A tyrosine on a β-strand lies at the heart of this site on the Rhodococcus phage tail terminator protein, flanked by acidic side chains, arginines and a loop. A 65-residue minibinder lays two helices across it. Nothing here is measured in a lab: structures and outcomes alike are computed.

Target sequence: MITRTRIEDGLADFLKDVGAPIVIGKVTPTPDRVVFLNVYDEQYLRDPDRANPDVWIQLRGRAAGEDPAPANDLMDNIFRLLDNKSRYRIGDIRVARSIRVVTTSTEEDSGGRNERADSYKFHLNPS

Starting binder: KKHLTKKERRKYRRQYRKLDKEMDELHNILFELRDKGIKSLKIVNKVFDRGLEVADKMQEIAAKL

Modelled complex:
Amino acid sequence: MITRTRIEDGLADFLKDVGAPIVIGKVTPTPDRVVFLNVYDEQYLRDPDRANPDVWIQLRGRAAGEDPAPANDLMDNIFRLLDNKSRYRIGDIRVARSIRVVTTSTEEDSGGRNERADSYKFHLNPS
Amino acid sequence: KKHLTKKERRKYRRQYRKLDKEMDELHNILFELRDKGIKSLKIVNKVFDRGLEVADKMQEIAAKL
Repeated sequence: MITRTRIEDGLADFLKDVGAPIVIGKVTPTPDRVVFLNVYDEQYLRDPDRANPDVWIQLRGRAAGEDPAPANDLMDNIFRLLDNKSRYRIGDIRVARSIRVVTTSTEEDSGGRNERADSYKFHLNPS
Repeated sequence: KKHLTKKERRKYRRQYRKLDKEMDELHNILFELRDKGIKSLKIVNKVFDRGLEVADKMQEIAAKL
């Protein structure tokens, strides 16, 4: 059974080597270098019998300093792992395809760090 | 399995449908922003933040049904 927790845990593990901690949940004041991971839409809640549900995931990455490049490099590393990828697994969940659907400019946040938010659609094949 | 009255179940289904419609509207807003080339972090995150709230509420209701 697909659950938010299985998706979150599987994706956090998949991204563990991108060069920053992956934190599931709401944005926190620390650390300065981090990626926040949130599931924000889950087709399997609407239609649990759907064979190939879509899931939408937000990733907010930030890094210290006035230079936006470290945050961009972090989020680009994630992009290279997730964008337009087919037939792979996050944990034990089979992903038919993943693709970035939204990206933002990299901008200073309220704490003086640079942040970019990217969102991805995951088309799952959970058998 | 917990028992819900027919009235309680109808109330939760109505709430869920309302949230589901709001989620669809939020997706439309995100895609409109993207199509117009609006990449503002603040604007896009505001929509994401509401989407996370809606998603959490939908999950809470689904657990009761």

That tyrosine is the target's Y40, and the binder's M23, H27, F48, L52 and A55 gather around it. The starting binder serves as the working design until a variant improves on it.

The first design makes the replacements L30K and L52M. The binder's L30 grazes the target's Y40 and V102, while L52 rests on N38 and Y40. The predicted effect on binding is unfavorable, and the pair is dropped. K30 lies against the target's Y40 and W56, and M52 keeps only N38. A charge among aromatic rings may be costly, as may the lost leucine packing.

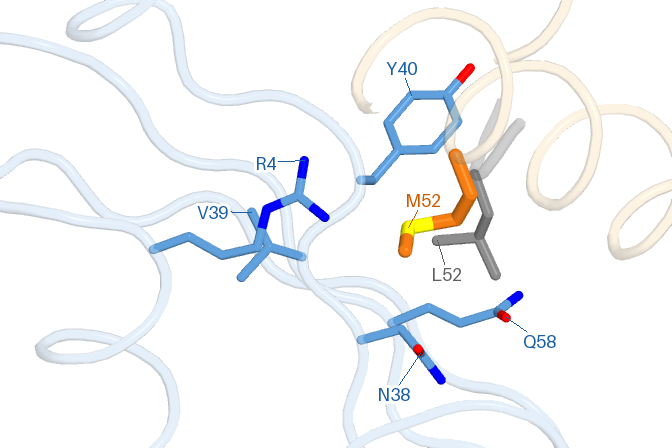
L52M beside the target's N38, Y40 and Q58, with the old side chain gray, the new one orange and target residues blue. These views use one predicted model apiece and draw its polar contacts as dashes; only those that persist from model to model count as bonds in the text.

L41F enlarges a binder leucine that sits against the target's T104, E107, E115 and R116. After it, the binder is predicted to hold on about as tightly as the working design, which stays unchanged. The ring also reaches the target's R60 and A117, but the binder's D49 loses its salt bridge to R60, so gains and losses may cancel.

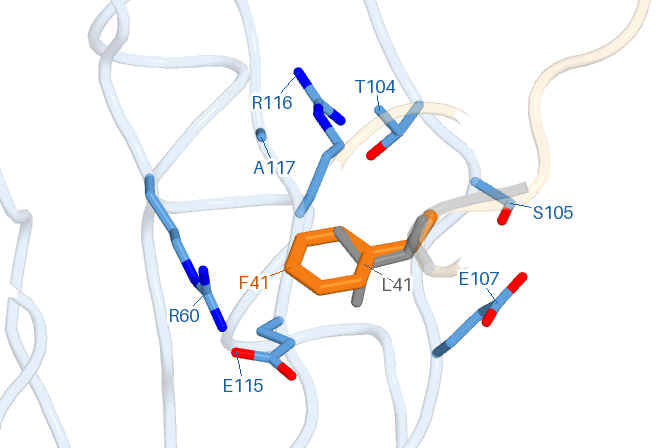
L41F with the target's R60, T104, E107, E115, R116 and A117.

S40R replaces a binder loop serine that only brushes the target's T104 and E107. The modelled binder binds no differently, and the serine stays. The arginine merely skims the target's S105 and E107, apparently too peripheral to form a salt bridge.

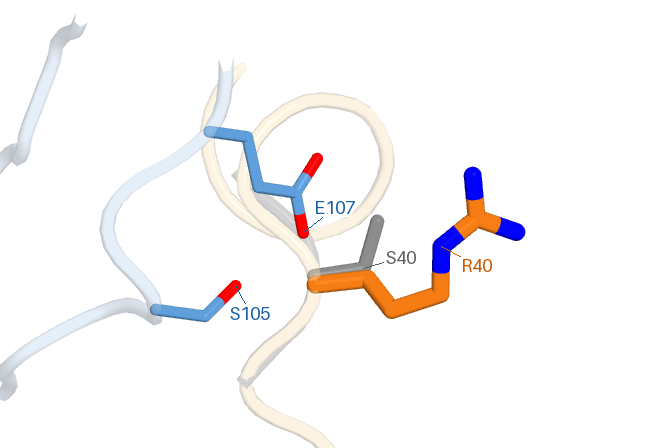
S40R near the target's S105 and E107.

Y16F removes a hydroxyl in the binder's first helix, where the tyrosine makes glancing contact with the target's L45 and R46. Once it is in place, the binder is predicted to bind more tightly, and this becomes the working design. F16 settles against the target's R46, as does the binder's M23. A plain ring probably fits the arginine's aliphatic stem better.

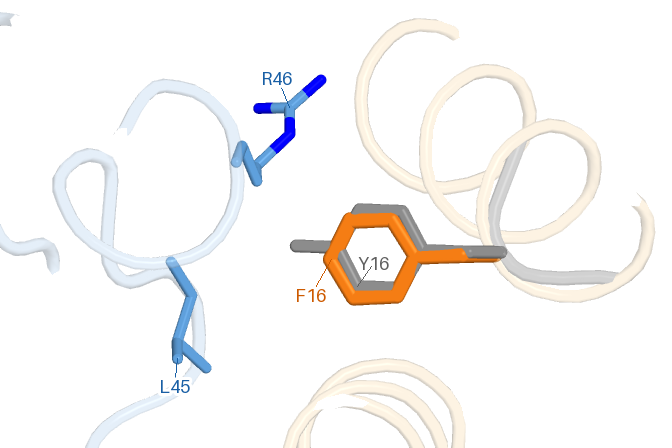
Y16F beside the target's L45 and R46.

N45S and D49E alter two polar links from the second helix: the binder's N45 hydrogen-bonds to the target's E115, and D49 pairs with R60. The binder ends up with about the same predicted binding, so neither is kept. S45 hydrogen-bonds to the target's R60, while E49 finds no lasting partner. The original links seem replaceable.

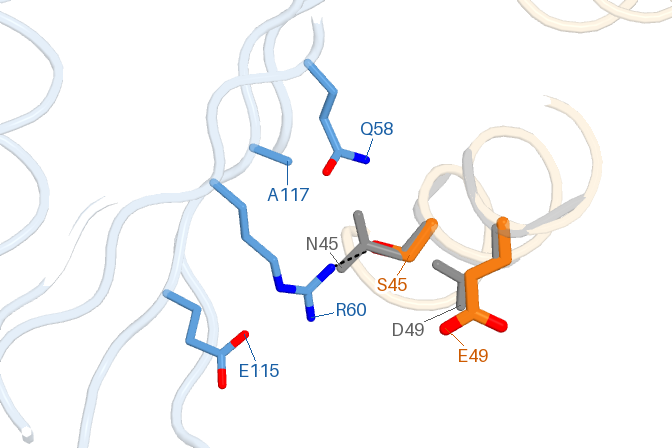
N45S and D49E with the target's Q58, R60, E115 and A117.

K39L and L52H come next. The binder's loop residue K39 leans on the target's T104 and bonds backbone to backbone with S105, while L52 covers N38 and Y40. For this binder, the pair is predicted to hinder binding severely and is discarded. No reliable pose emerges, so contacts cannot explain the loss, though a polar histidine may be a poor substitute against the tyrosine.

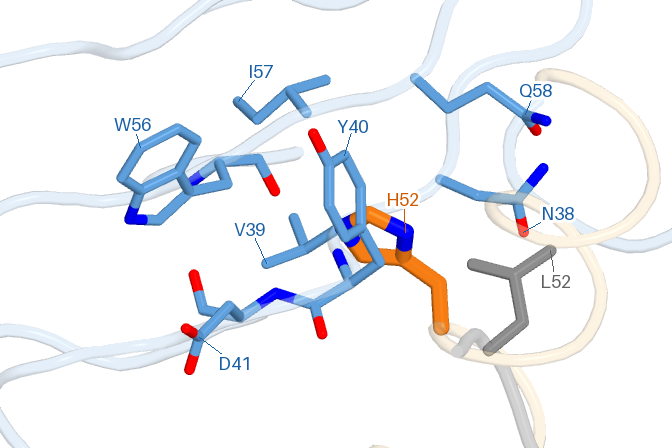
L52H laid onto the earlier design's pose, near the target's N38, Y40, W56 and Q58.

A55Y and Q59R enlarge two residues late in the second helix. The binder's A55 touches the target's Y40 and bonds to R4 through its backbone, and Q59 lies against R4 and L45. The predicted effect is favorable, and both join F16 in the working design. Y55 spreads over the target's R4, V39, Y40, D41, E42 and L45, and hydrogen-bonds to E42. R59 keeps the glutamine's contacts but brings positive charge close to R4. Filling the space over the strand is the likelier benefit, although the two replacements are not separated.

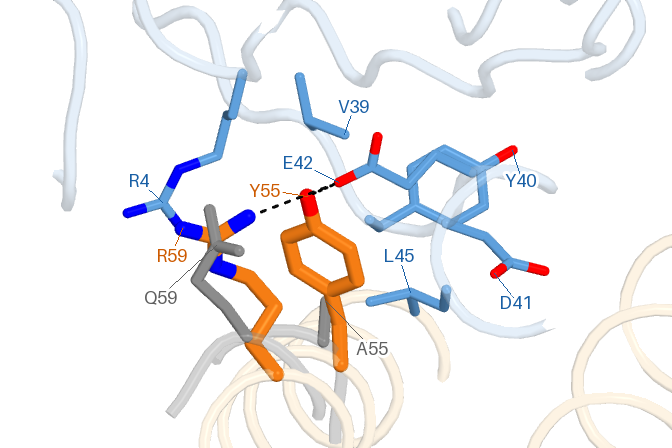
A55Y and Q59R with the target's R4, Y40, D41, E42 and L45.

L41F returns on this new background, where the binder's leucine still meets the target's T104, E107, E115 and R116. After the replacement, the predicted grip matches that of the working design, which keeps its leucine. The ring again adds the target's R60 and A117, while the binder's N45 trades E115 for Q58, suggesting rearrangement without net gain.

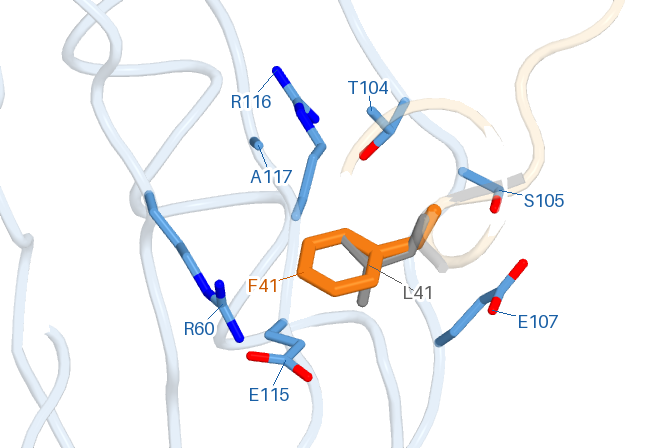
L41F among the target's R60, T104, E107, E115, R116 and A117.

N45S alone shortens the binder asparagine that touches the target's R60 and hydrogen-bonds to E115. The prediction has it binding no differently, and it is not retained. Serine scarcely reaches R60 and gives up the bond to E115, which therefore appears to contribute little.

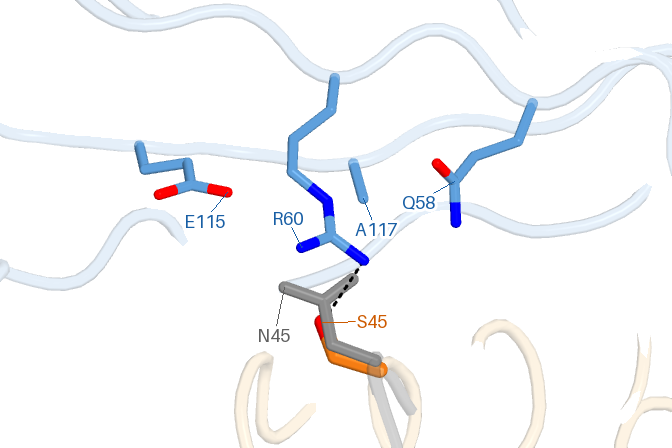
N45S near the target's Q58, R60 and E115.

L41A and Y55F trim both ends of the second helix. The binder's L41 nestles among the target's T104, E107, E115 and R116, and Y55 covers the strand around Y40 while bonding to E42. Once both are made, the modelled binder binds more loosely, and they are set aside. A41 packs only against the target's E107, and F55 loses R4 and the bond to E42. Either loss could be responsible.

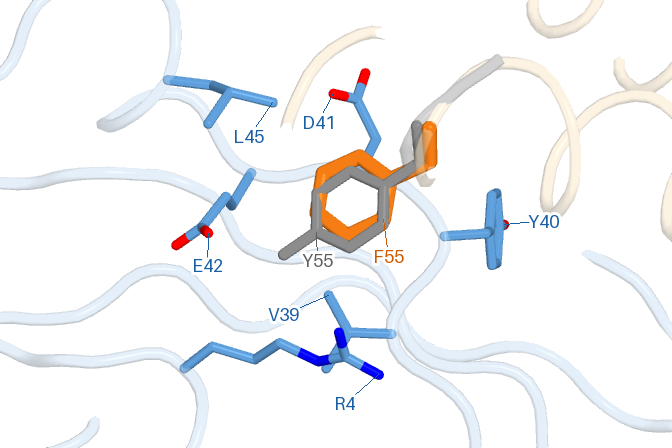
Y55F with the target's R4, Y40, D41, E42 and L45.

L41A with N45W shifts bulk one turn along the helix, from the binder leucine by the target's T104 and E107 to the asparagine by R60 and E115. The binder ends up with far worse predicted binding, and the working design stands. A41 again keeps only its E107 packing, while W45 lies across the target's R60, E115, R116 and A117. A large ring in this charged patch apparently cannot stand in for the leucine, and may do harm itself.

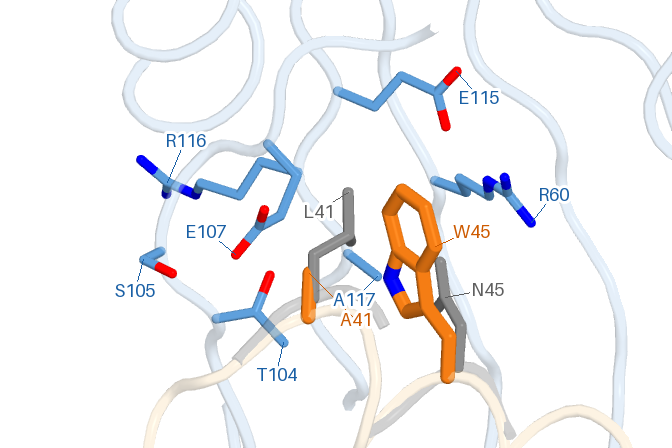
L41A and N45W with the target's R60, T104, E107, E115, R116 and A117.

V44L lengthens a binder valine resting on the target's T104. For this binder, it is predicted to be neutral and is not carried forward. Leucine also reaches the target's V102, so there seems to be room here but little to gain.

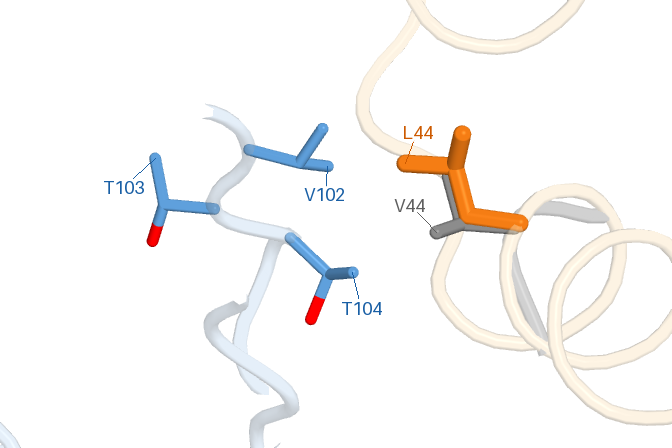
V44L beside the target's V102, T103 and T104.

L41M and L52F replace two binder leucines, one against the target's T104, E107, E115 and R116, the other against N38 and Y40. The computed effect on binding is negligible, and both leucines stay. Each replacement keeps those contacts, with M41 adding the target's R60 and F52 adding Q58, though the binder's N45 and D49 lose their polar links. Preserved nonpolar coverage probably explains the tolerance.

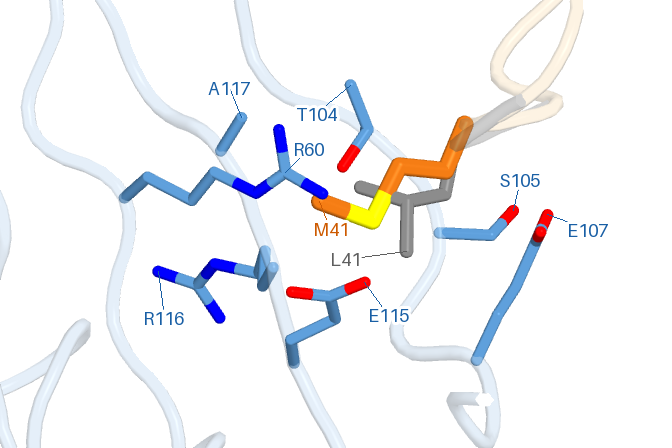
L41M among the target's R60, T104, E107, E115 and R116.

K42W and Y55L exchange a binder lysine that hardly meets the target's E107 and the tyrosine spanning R4, V39 through E42, and L45. After them, the binder is predicted to hold on more loosely than the working design, which is retained. W42 remains just as marginal, whereas L55 loses the target's R4, L45 and the bond to E42. That makes position 55 the likelier cause.

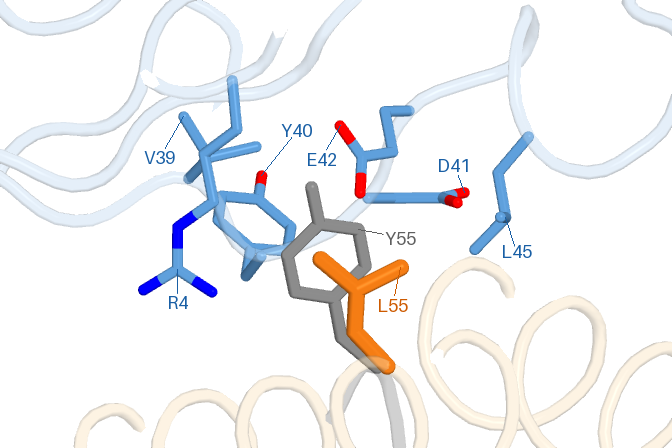
Y55L with the target's R4, Y40, D41, E42 and L45.

H27V and N45V put valines at two polar binder positions. H27 hydrogen-bonds to the target's D41 and rests on W56, while N45 contacts R60 and E115. The modelled binder binds far worse, and the pair is dropped. V27 barely reaches the target's D41, and V45 keeps only R60. Since serine at 45 loses the E115 bond harmlessly, suspicion falls on the missing histidine, though valine's poor fit in helices could matter at either position.

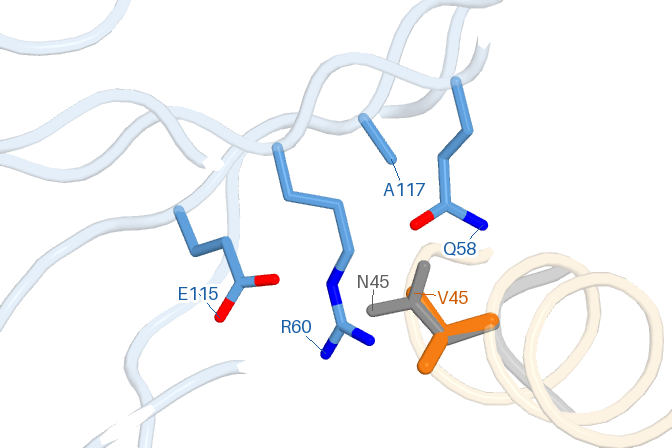
N45V near the target's Q58, R60, E115 and A117.

K39R and K42R keep two binder charges. K39 lies along the target's T104 and S105, and K42 grazes E107. Once both are arginine, the binder is expected to bind as before, so the lysines remain. R39 preserves the backbone bond to the target's S105, and R42 stays peripheral, consistent with little changing.

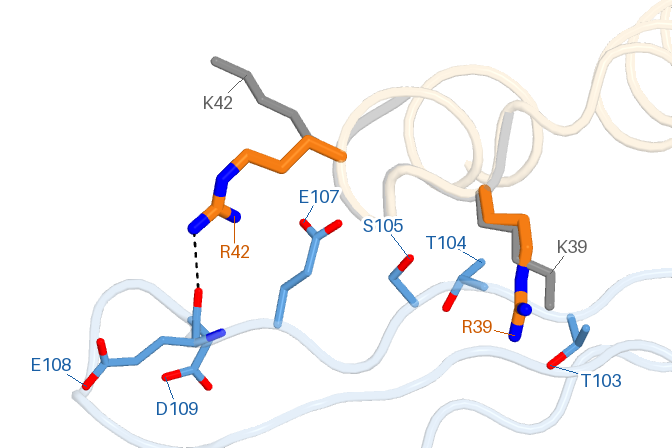
K39R and K42R near the target's T104, S105 and E107.

D20H and Y55F replace the binder aspartate that forms a salt bridge with the target's R46 and the tyrosine that bonds to E42. The binder ends up with worse predicted binding, and neither is kept. H20 still hydrogen-bonds to R46, and the binder's D24 takes up a salt bridge there. F55 keeps all the tyrosine's packing but cannot bond to E42. The missing hydroxyl is a plausible cause, though D20H may share responsibility.

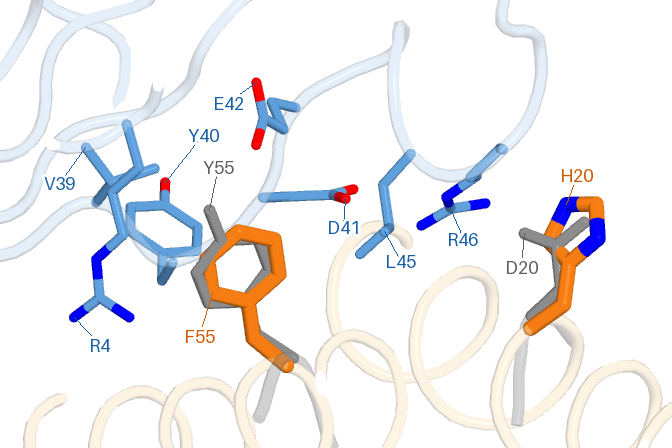
D20H and Y55F with the target's R4, Y40, E42, L45 and R46.

The best design carries Y16F, A55Y and Q59R. It has a confidently modelled interface and is predicted to bind far better than the start.

Final binder: KKHLTKKERRKYRRQFRKLDKEMDELHNILFELRDKGIKSLKIVNKVFDRGLEVYDKMREIAAKL

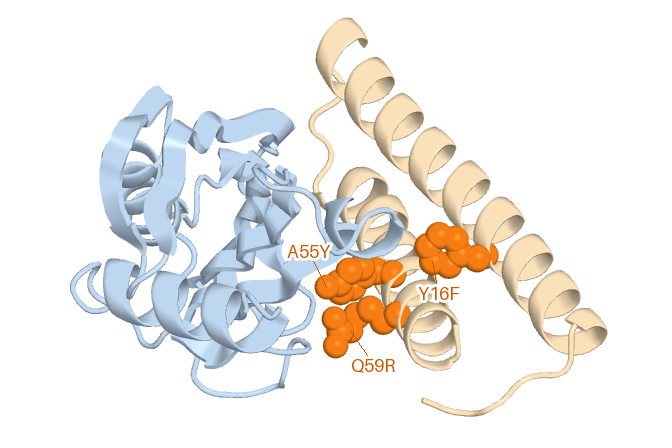
The final complex, target pale blue and binder pale orange, with side chains that differ from the start as orange spheres.

The predictions favor broad coverage of the target's Y40 strand, with tyrosine at binder position 55 reaching E42, leucine or phenylalanine at 52, and histidine at 27 bonding to D41. The binder's F48 sits centrally in this interface but is untested. At the target's L45 and R46, they favor phenylalanine over tyrosine at binder position 16, with D20 supplying a nearby salt bridge. By the target's T104 and E107, binder position 41 accepts leucine, methionine or phenylalanine, alongside the backbone bond from position 39 to S105. Binder position 45 tolerates small polar residues, and the replacements tried at 40 and 44 add nothing.

Every predicted loss comes from paired replacements, so the cautions are provisional. On the binder, avoid shrinking 27 or 41, removing the tyrosine at 55, placing tryptophan or valine at 45, or bringing lysine at 30 or histidine at 52 up against the target's Y40.